The target is bacterial anthranilate synthase.

Target sequence: MTKLFMLDNLDSFTYNLVDEFQCLGFEPSVYRNTLSADFIFSKMLEHTQKTSEPVLLVLSPGPGEPNKAGCLMALIKMCAGRIPMLGICLGHQALIEHYGGLVDRAEEIVHGKASSITHSGCGAFENIQNPLPVARYHSLIGKDIPKSLDVIAQYNGMCMAISKDEDAVLAFQFHPESILTTFGATLLAQSIQHLLTLAPSLNNKVTGE

Starting minibinder sequence: QINFADLTEEEFARYGYREFKRAGVFTKDLDDLSPREKEILRLVVKKLVRRRKNGRGPRAMRYLIEEAREILQ

Here is the predicted structure of the unmutated complex.
Amino acid sequence: MTKLFMLDNLDSFTYNLVDEFQCLGFEPSVYRNTLSADFIFSKMLEHTQKTSEPVLLVLSPGPGEPNKAGCLMALIKMCAGRIPMLGICLGHQALIEHYGGLVDRAEEIVHGKASSITHSGCGAFENIQNPLPVARYHSLIGKDIPKSLDVIAQYNGMCMAISKDEDAVLAFQFHPESILTTFGATLLAQSIQHLLTLAPSLNNKVTGE
Amino acid sequence: QINFADLTEEEFARYGYREFKRAGVFTKDLDDLSPREKEILRLVVKKLVRRRKNGRGPRAMRYLIEEAREILQ
Repeated sequence: MTKLFMLDNLDSFTYNLVDEFQCLGFEPSVYRNTLSADFIFSKMLEHTQKTSEPVLLVLSPGPGEPNKAGCLMALIKMCAGRIPMLGICLGHQALIEHYGGLVDRAEEIVHGKASSITHSGCGAFENIQNPLPVARYHSLIGKDIPKSLDVIAQYNGMCMAISKDEDAVLAFQFHPESILTTFGATLLAQSIQHLLTLAPSLNNKVTGE
Repeated sequence: QINFADLTEEEFARYGYREFKRAGVFTKDLDDLSPREKEILRLVVKKLVRRRKNGRGPRAMRYLIEEAREILQ
């Protein structure tokens, strides 16, 4: 069984995301971003060595900028190319920033509006309604998306999802866990499965370079 | 003392309405809710029904109340 680790960026809605994963049959280990990246990384490494189970890191929503969210950016740096990652809202922004993009104010600040995104129809989005109604709760957005990231969903010219298959990275600006996101549970399940199909190519040694 | 394994969708709707009214998210009688409020309640009930299927119960209400408050503000 894949073991989910979740970085809690102290969002009031984080446990809606935990609940969705539990309904899918996972028991996430949740760590607050006030802990060190080294400590959290060591727990993922220990689990892999102890159980040989696949590990996946989920980066939760949260307030503020990625570089002010505790250990968020440091943990991404340690995990990139080593551990599959799924980023939600703040986690999406943090991954864009890690790969060289910009995080800046969105033109429209949204507090729980349904928006119909267009998406690739591939990978995690396979067989999912297109356009897809999703919940947005954000004042920041990723901009200047690096060419090394694939933009796989958009709304009004804004990047709503990215992937980097080489690093087994997937992220959404919107909230699949929200009551406003159509097919949110299906999308989360397919996201985990997509990332797991990519994980073997990351080098089977967690301590590998 | 609610046994969530046995609730119908209608019973979940009454439960969700009462919890949202207690929290101040709804202020009107159920029949007088706006179309937006009725849609939010419907979506909440759908999630509660899914949680019952997976053996999870009322713990989600706090987080659903917080989400609904954000949507309706």

Every structure and effect described here comes from computational prediction, not measurement.

The first mutant combines Asn54 to Gln with Tyr63 to Leu, and its engagement with the target likely remains steady. In a binder loop, Gln54 adds a hydrogen bond to the backbone of target Cys23. On helix 3, Leu63 reaches target Asn16 and Asp19 as well as Tyr15. Losses elsewhere may offset these gains, and the starting design remains the baseline.

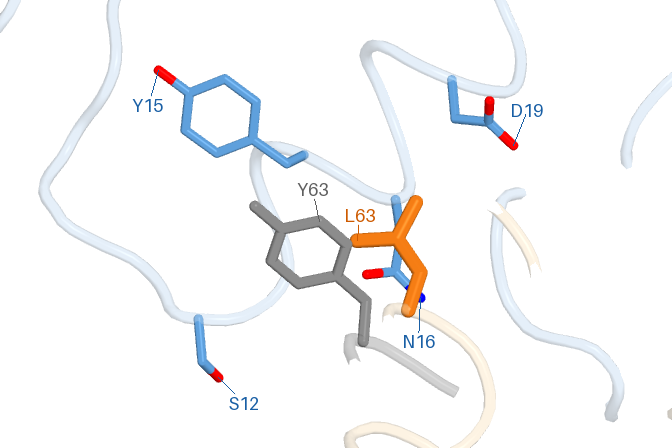
Tyr63 to Leu, with the old side chain gray, the new one orange, and target Tyr15, Asn16 and Asp19 blue. Throughout, dashed lines are the polar contacts of just the one model drawn; only those that persist from model to model count as bonds in the text.

Next come Leu43 to Phe and Leu64 to Arg, giving a predicted binder about as tight as the baseline. On helix 2, Phe43 packs against target Ser178 as well as Ile179. Arg64 engages target Glu20 and Glu177, but binder Arg50 and Lys47 lose their respective bonds to those residues, suggesting a mere exchange of partners. Neither mutation is kept.

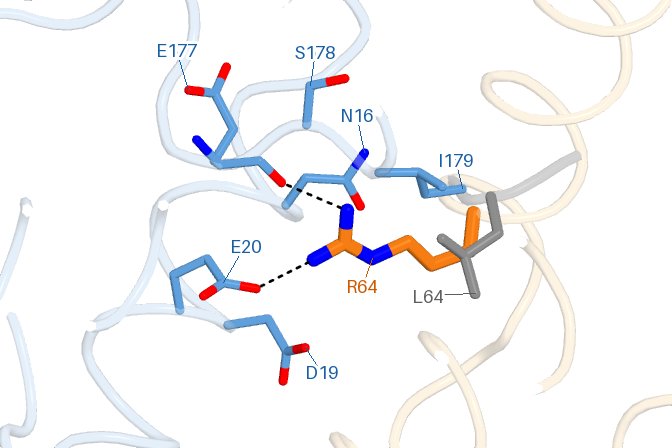
Leu64 to Arg beside target Asn16, Glu20 and Glu177.

Pairing Gln1 to Ser with Tyr63 to Leu leaves predicted affinity about unchanged. Position 1 has no lasting target contact either way. Leu63 again broadens the packing, while binder Glu67 loses hydrogen bonds to target Asn16 and Tyr137, perhaps cancelling any benefit. The baseline stands.

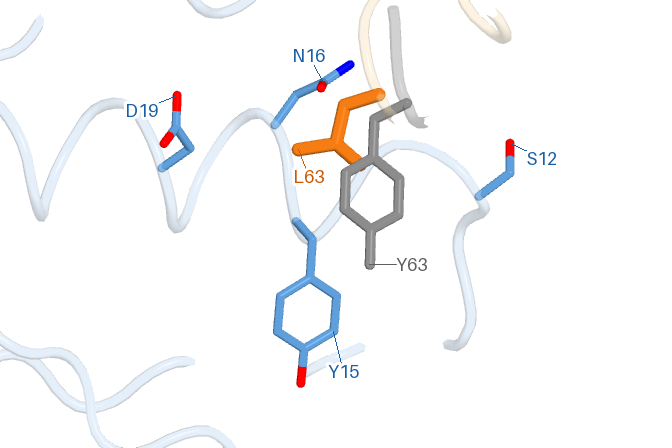
Tyr63 to Leu near target Ser12, Tyr15, Asn16 and Asp19.

In the mutant carrying Leu43 to Tyr, Glu67 to Gln and Glu70 to Gln, the modelled interaction is greatly weakened, and the set is dropped. No reliable bound arrangement emerges. In the baseline, Glu67 hydrogen-bonds to target Asn16, Tyr137, Ser178 and the Ile179 backbone. A neutral amide might disrupt that network, though the other mutations could also be responsible.

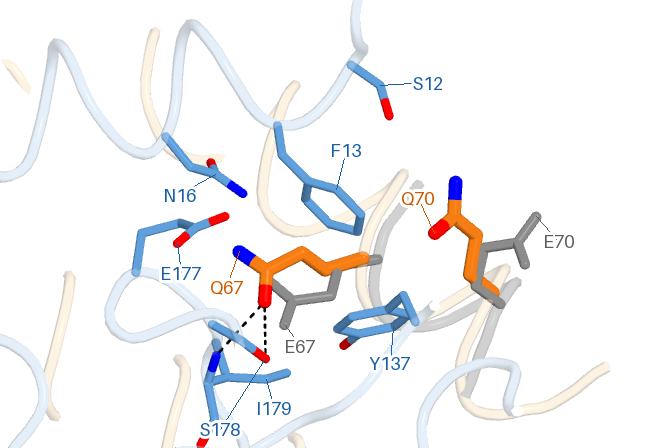
Glu67 to Gln and Glu70 to Gln among target Phe13, Asn16, Tyr137 and Ser178.

With Gly16 to Ala and Glu70 to Phe, engagement likely holds level. Binder position 16, on helix 1, stays out of the interface. Glu70 lies against target Phe13 and Tyr137, whereas Phe70 meets His111 and Tyr137, apparently an even trade. Neither mutation is carried forward.

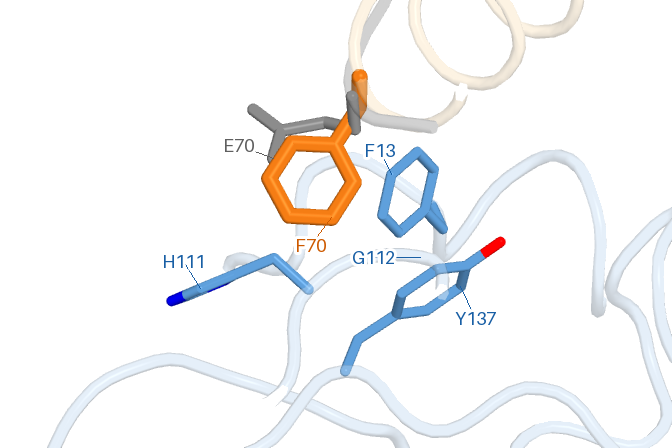
Glu70 to Phe beside target Phe13, His111 and Tyr137.

Evaluating Glu67 to Tyr with Gln73 to Met gives a binder predicted to be far looser than the baseline, so both are discarded. The mutant cannot be placed on the target with confidence. Gln73 only grazes target His111 in the baseline, so replacing the well-connected Glu67 carboxylate with a bulky ring is the likelier cause.

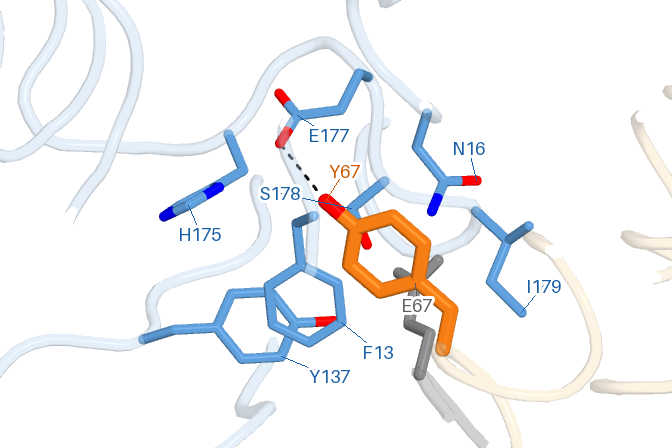
Glu67 to Tyr with target Asn16, Tyr137, Ser178 and Ile179.

Together, Arg36 to Asp, Asn54 to His and Tyr63 to Trp compromise predicted affinity and are set aside. Asp36 gives up a faint contact with target Gly112, His54 adds a bond to the backbone of target Cys23, and Trp63 rests on target Tyr15 as tyrosine does. These contacts do not explain the decline.

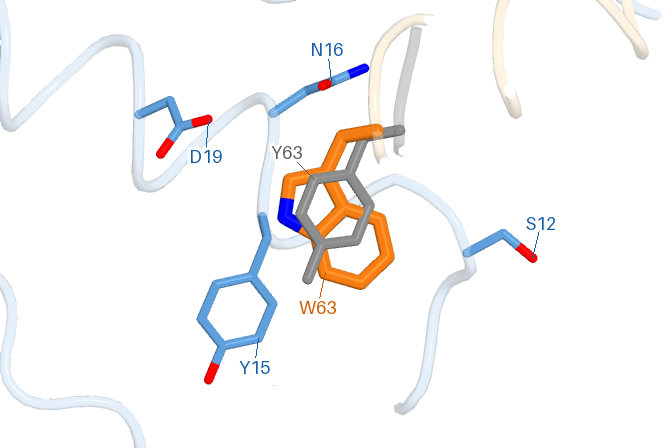
Tyr63 to Trp near target Tyr15, Asn16 and Asp19.

In the mutant with Leu43 to Arg and Leu64 to Phe, the computed interaction is greatly strengthened. Leu43 simply packs against target Ile179. Arg43 keeps that contact, reaches Leu180, and hydrogen-bonds to Thr182 and the Ile179 backbone, so its long stem and polar tip seem to suit this target loop. Phe64 settles onto Ile179, which Leu64 only brushes. Neither mutation is tested alone, and both enter the new baseline.

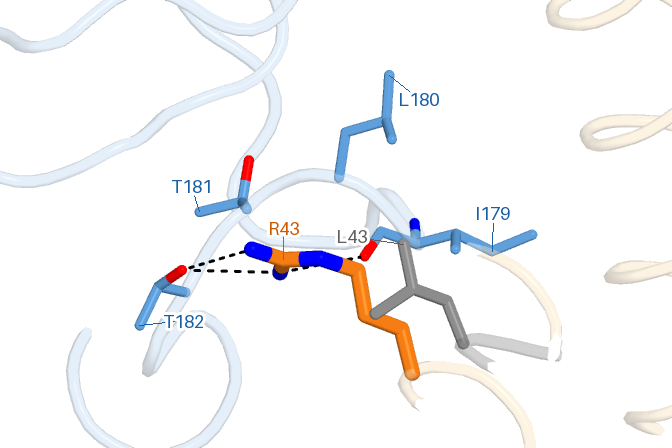
Leu43 to Arg alongside target Ile179, Leu180 and Thr182.

With Arg51 to Phe and Glu66 to Asp, engagement likely fades. On helix 2, Arg51 forms salt bridges with target Asp19 and Glu20. Phe51 touches both acids but cannot balance their charge, a plausible reason for the decline. Asp66 loses only a glancing contact with target Phe13. The baseline is retained.

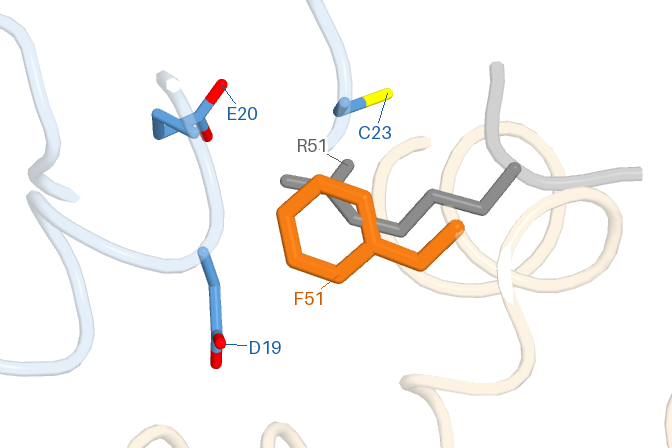
Arg51 to Phe with target Asp19, Glu20 and Cys23.

The next pair, Ile40 to Leu and Arg51 to Asp, yields a binder expected to be far looser than the baseline. Leu40 sits more firmly against target Ile179, but Asp51 forfeits the salt bridges to target Asp19 and Glu20. Repulsion between like charges could explain why this mutant fares worse than the one with Phe51. It is dropped.

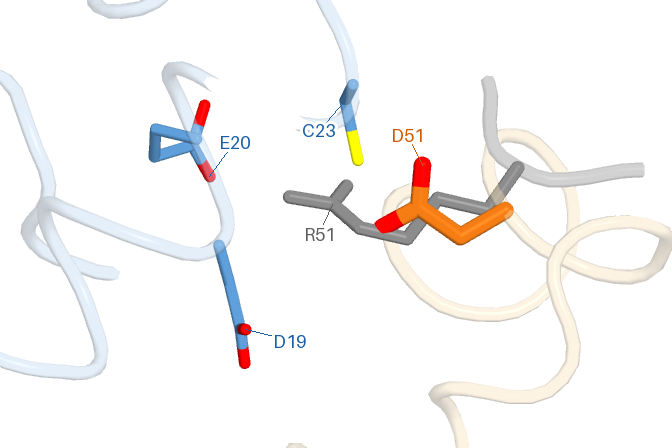
Arg51 to Asp with target Asp19, Glu20 and Cys23.

Combining Lys47 to His, Arg59 to Ala and Glu67 to Tyr severely compromises predicted affinity, and none is kept. With no dependable model of the complex, the cause is uncertain. The shorter, mostly neutral histidine probably cannot replace Lys47's salt bridge to target Glu20, and Glu67's hydrogen-bonding carboxylate is again missing.

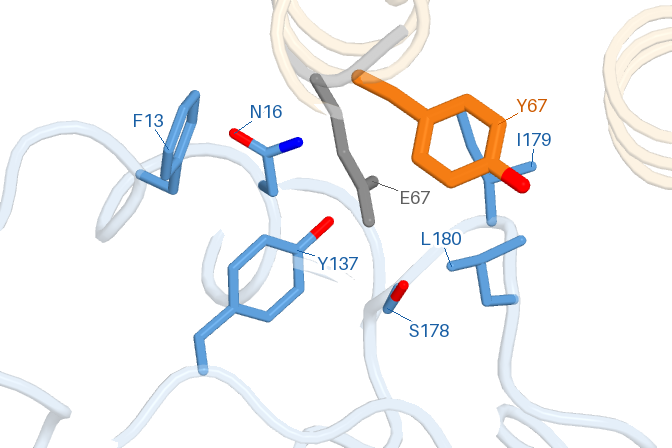
Glu67 to Tyr, with the mutant overlaid on the earlier design's pose, near target Tyr137, Ser178 and Ile179.

In the mutant bearing Arg59 to Ser and Ala60 to Tyr, the modelled interaction is much weaker. Ser59 loses a marginal contact with target Gln22. Tyr60 presses on target Asp19, which alanine scarcely reaches, while binder Tyr63 loses its contact there and its backbone bond to target Asn16. The large ring may crowd helix 3 out of position. The baseline stays.

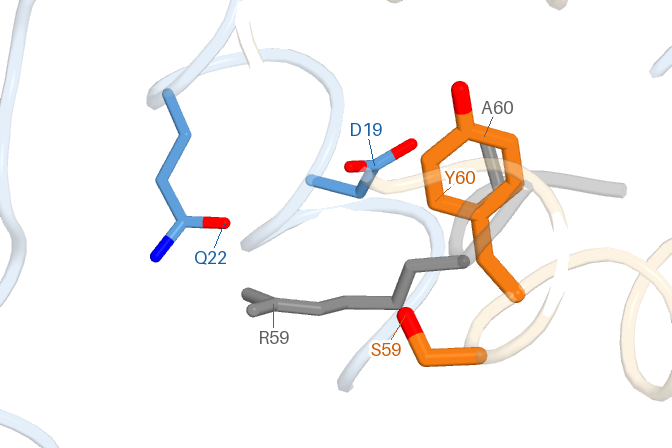
Ala60 to Tyr and Arg59 to Ser beside target Asp19 and Gln22.

With Arg36 to Phe and Tyr63 to Leu, engagement likely intensifies. Where Arg36 on helix 2 only skims target Gly112, Phe36 finds a hydrophobic partner in target Leu180. Leu63 preserves the contacts that Tyr63 makes in this background. Since earlier mutants containing Leu63 show no gain, Phe36 is the more plausible contributor, though it is not isolated. Both join the baseline.

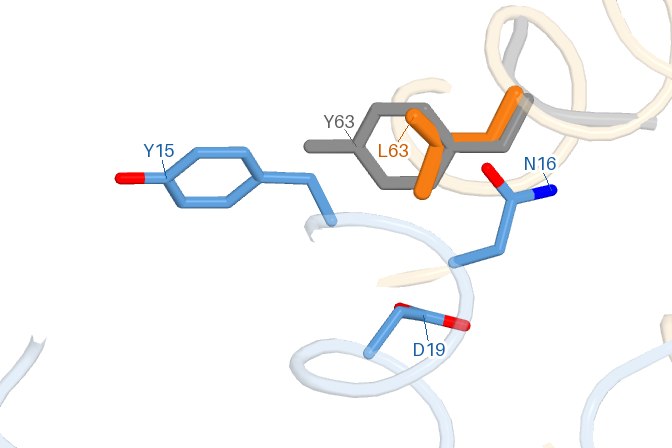
Tyr63 to Leu alongside target Tyr15, Asn16 and Asp19.

Testing Glu66 to Ile with Glu70 to Arg gives a binder modelled as about equally tight. Ile66 makes no stable target contact, and Arg70 lies against target Phe13 and Tyr137 just as glutamate does. Packing may therefore matter more than charge at position 70. Neither is adopted.

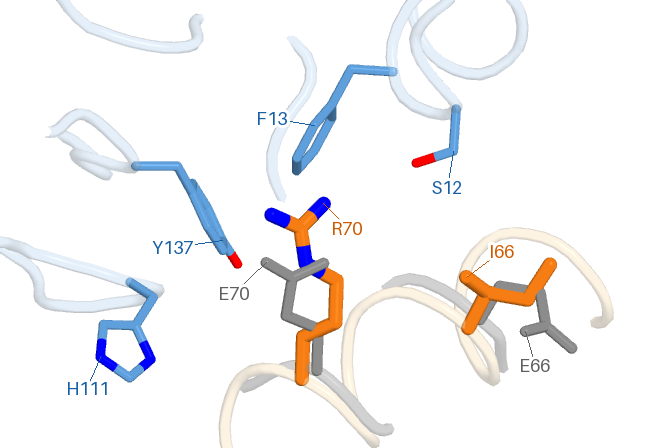
Glu70 to Arg and Glu66 to Ile near target Phe13, His111 and Tyr137.

The Ala13 to Glu and Asn54 to Gln mutations spare predicted affinity without raising it. Binder position 13 remains outside the interface. Gln54 turns a slight touch on target Cys23 into packing and a hydrogen bond to its backbone, seemingly too little to matter here. The baseline is unchanged.

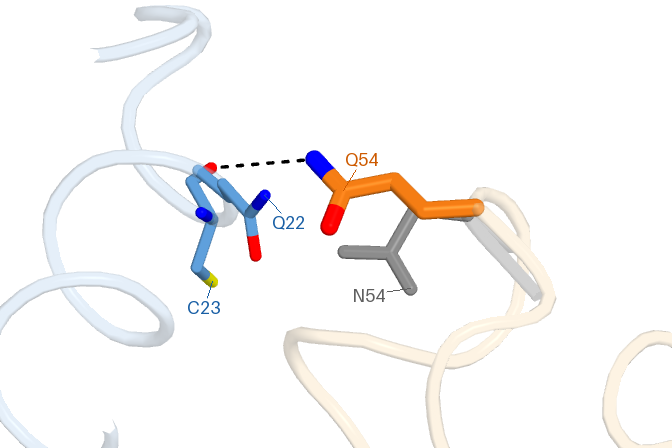
Asn54 to Gln beside target Gln22 and Cys23.

In the mutant with Leu30 to Tyr and Arg59 to Gln, the computed interaction is sharply weakened, and both are rejected. Neither position holds a steady target contact before or after, so direct contacts offer no explanation. Binder Lys47 and Arg56 lose bonds to target Glu177 and Glu27, respectively, while other bonds form, hinting at an indirect effect.

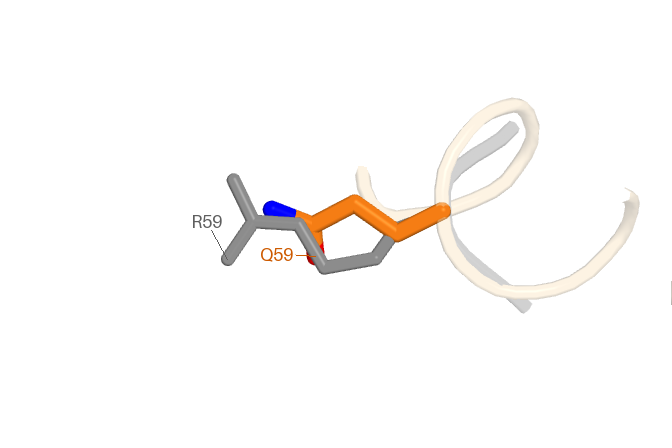
Arg59 to Gln, with no target residue close enough to draw.

With Asn54 to Gln, Gly57 to Val and Glu70 to Phe, engagement likely grows stronger. Gln54 again bonds to the backbone of target Cys23. Phe70 keeps the packing on target Phe13 and Tyr137 and adds His111, to which its backbone also hydrogen-bonds. Val57, like glycine, makes no lasting contact, but nearby Arg59 gains a salt bridge to target Asp19. Earlier mutants with Gln54 or Phe70 are neutral, so the gain may reflect Val57 or the combination. All three are kept.

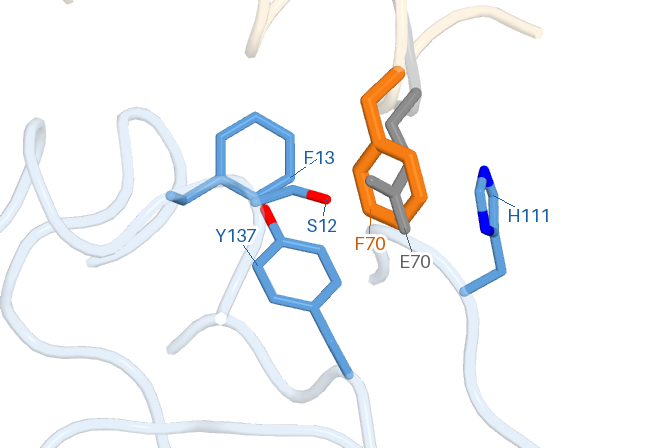
Glu70 to Phe among target Phe13, His111 and Tyr137.

This mutant is the best design overall, with a confidently modelled interface and far stronger predicted binding than the start. It carries Phe36, Arg43, Gln54, Val57, Leu63, Phe64 and Phe70.

Final sequence: QINFADLTEEEFARYGYREFKRAGVFTKDLDDLSPFEKEILRRVVKKLVRRRKQGRVPRAMRLFIEEARFILQ

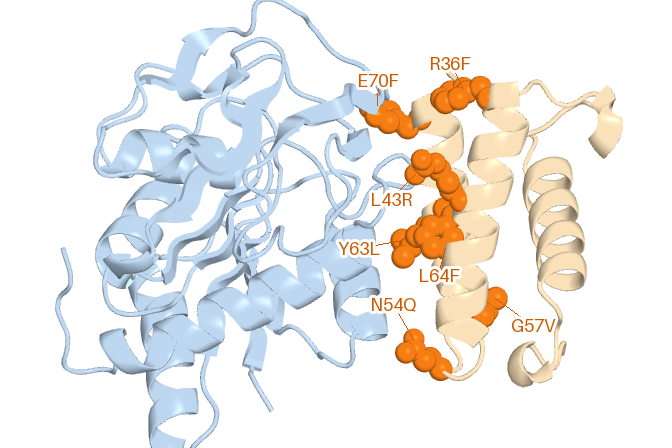
The final complex, with the target pale blue, the binder pale orange, and side chains that differ from the start as orange spheres.

Against this target, the predictions favor positive side chains at binder positions 47, 50, 51 and 59, facing the acidic Asp19 and Glu20. Around target Ile179 and Leu180 they favor hydrophobic binder residues, namely Phe36, Val44, Phe64 and Ile71, together with Arg43 and Glu67 to hydrogen-bond to that loop. The other contact sites look more permissive: leucine or tyrosine at 63 covers target Tyr15, glutamine at 54 reaches target Cys23, and phenylalanine at 70 fits among the target's aromatic rings.

The predictions disfavor an aromatic or acidic residue at binder position 51, a bulky ring at 60, and replacement of Glu67 or Arg59. Each of these warnings is an inference, since every mutant carries more than one mutation.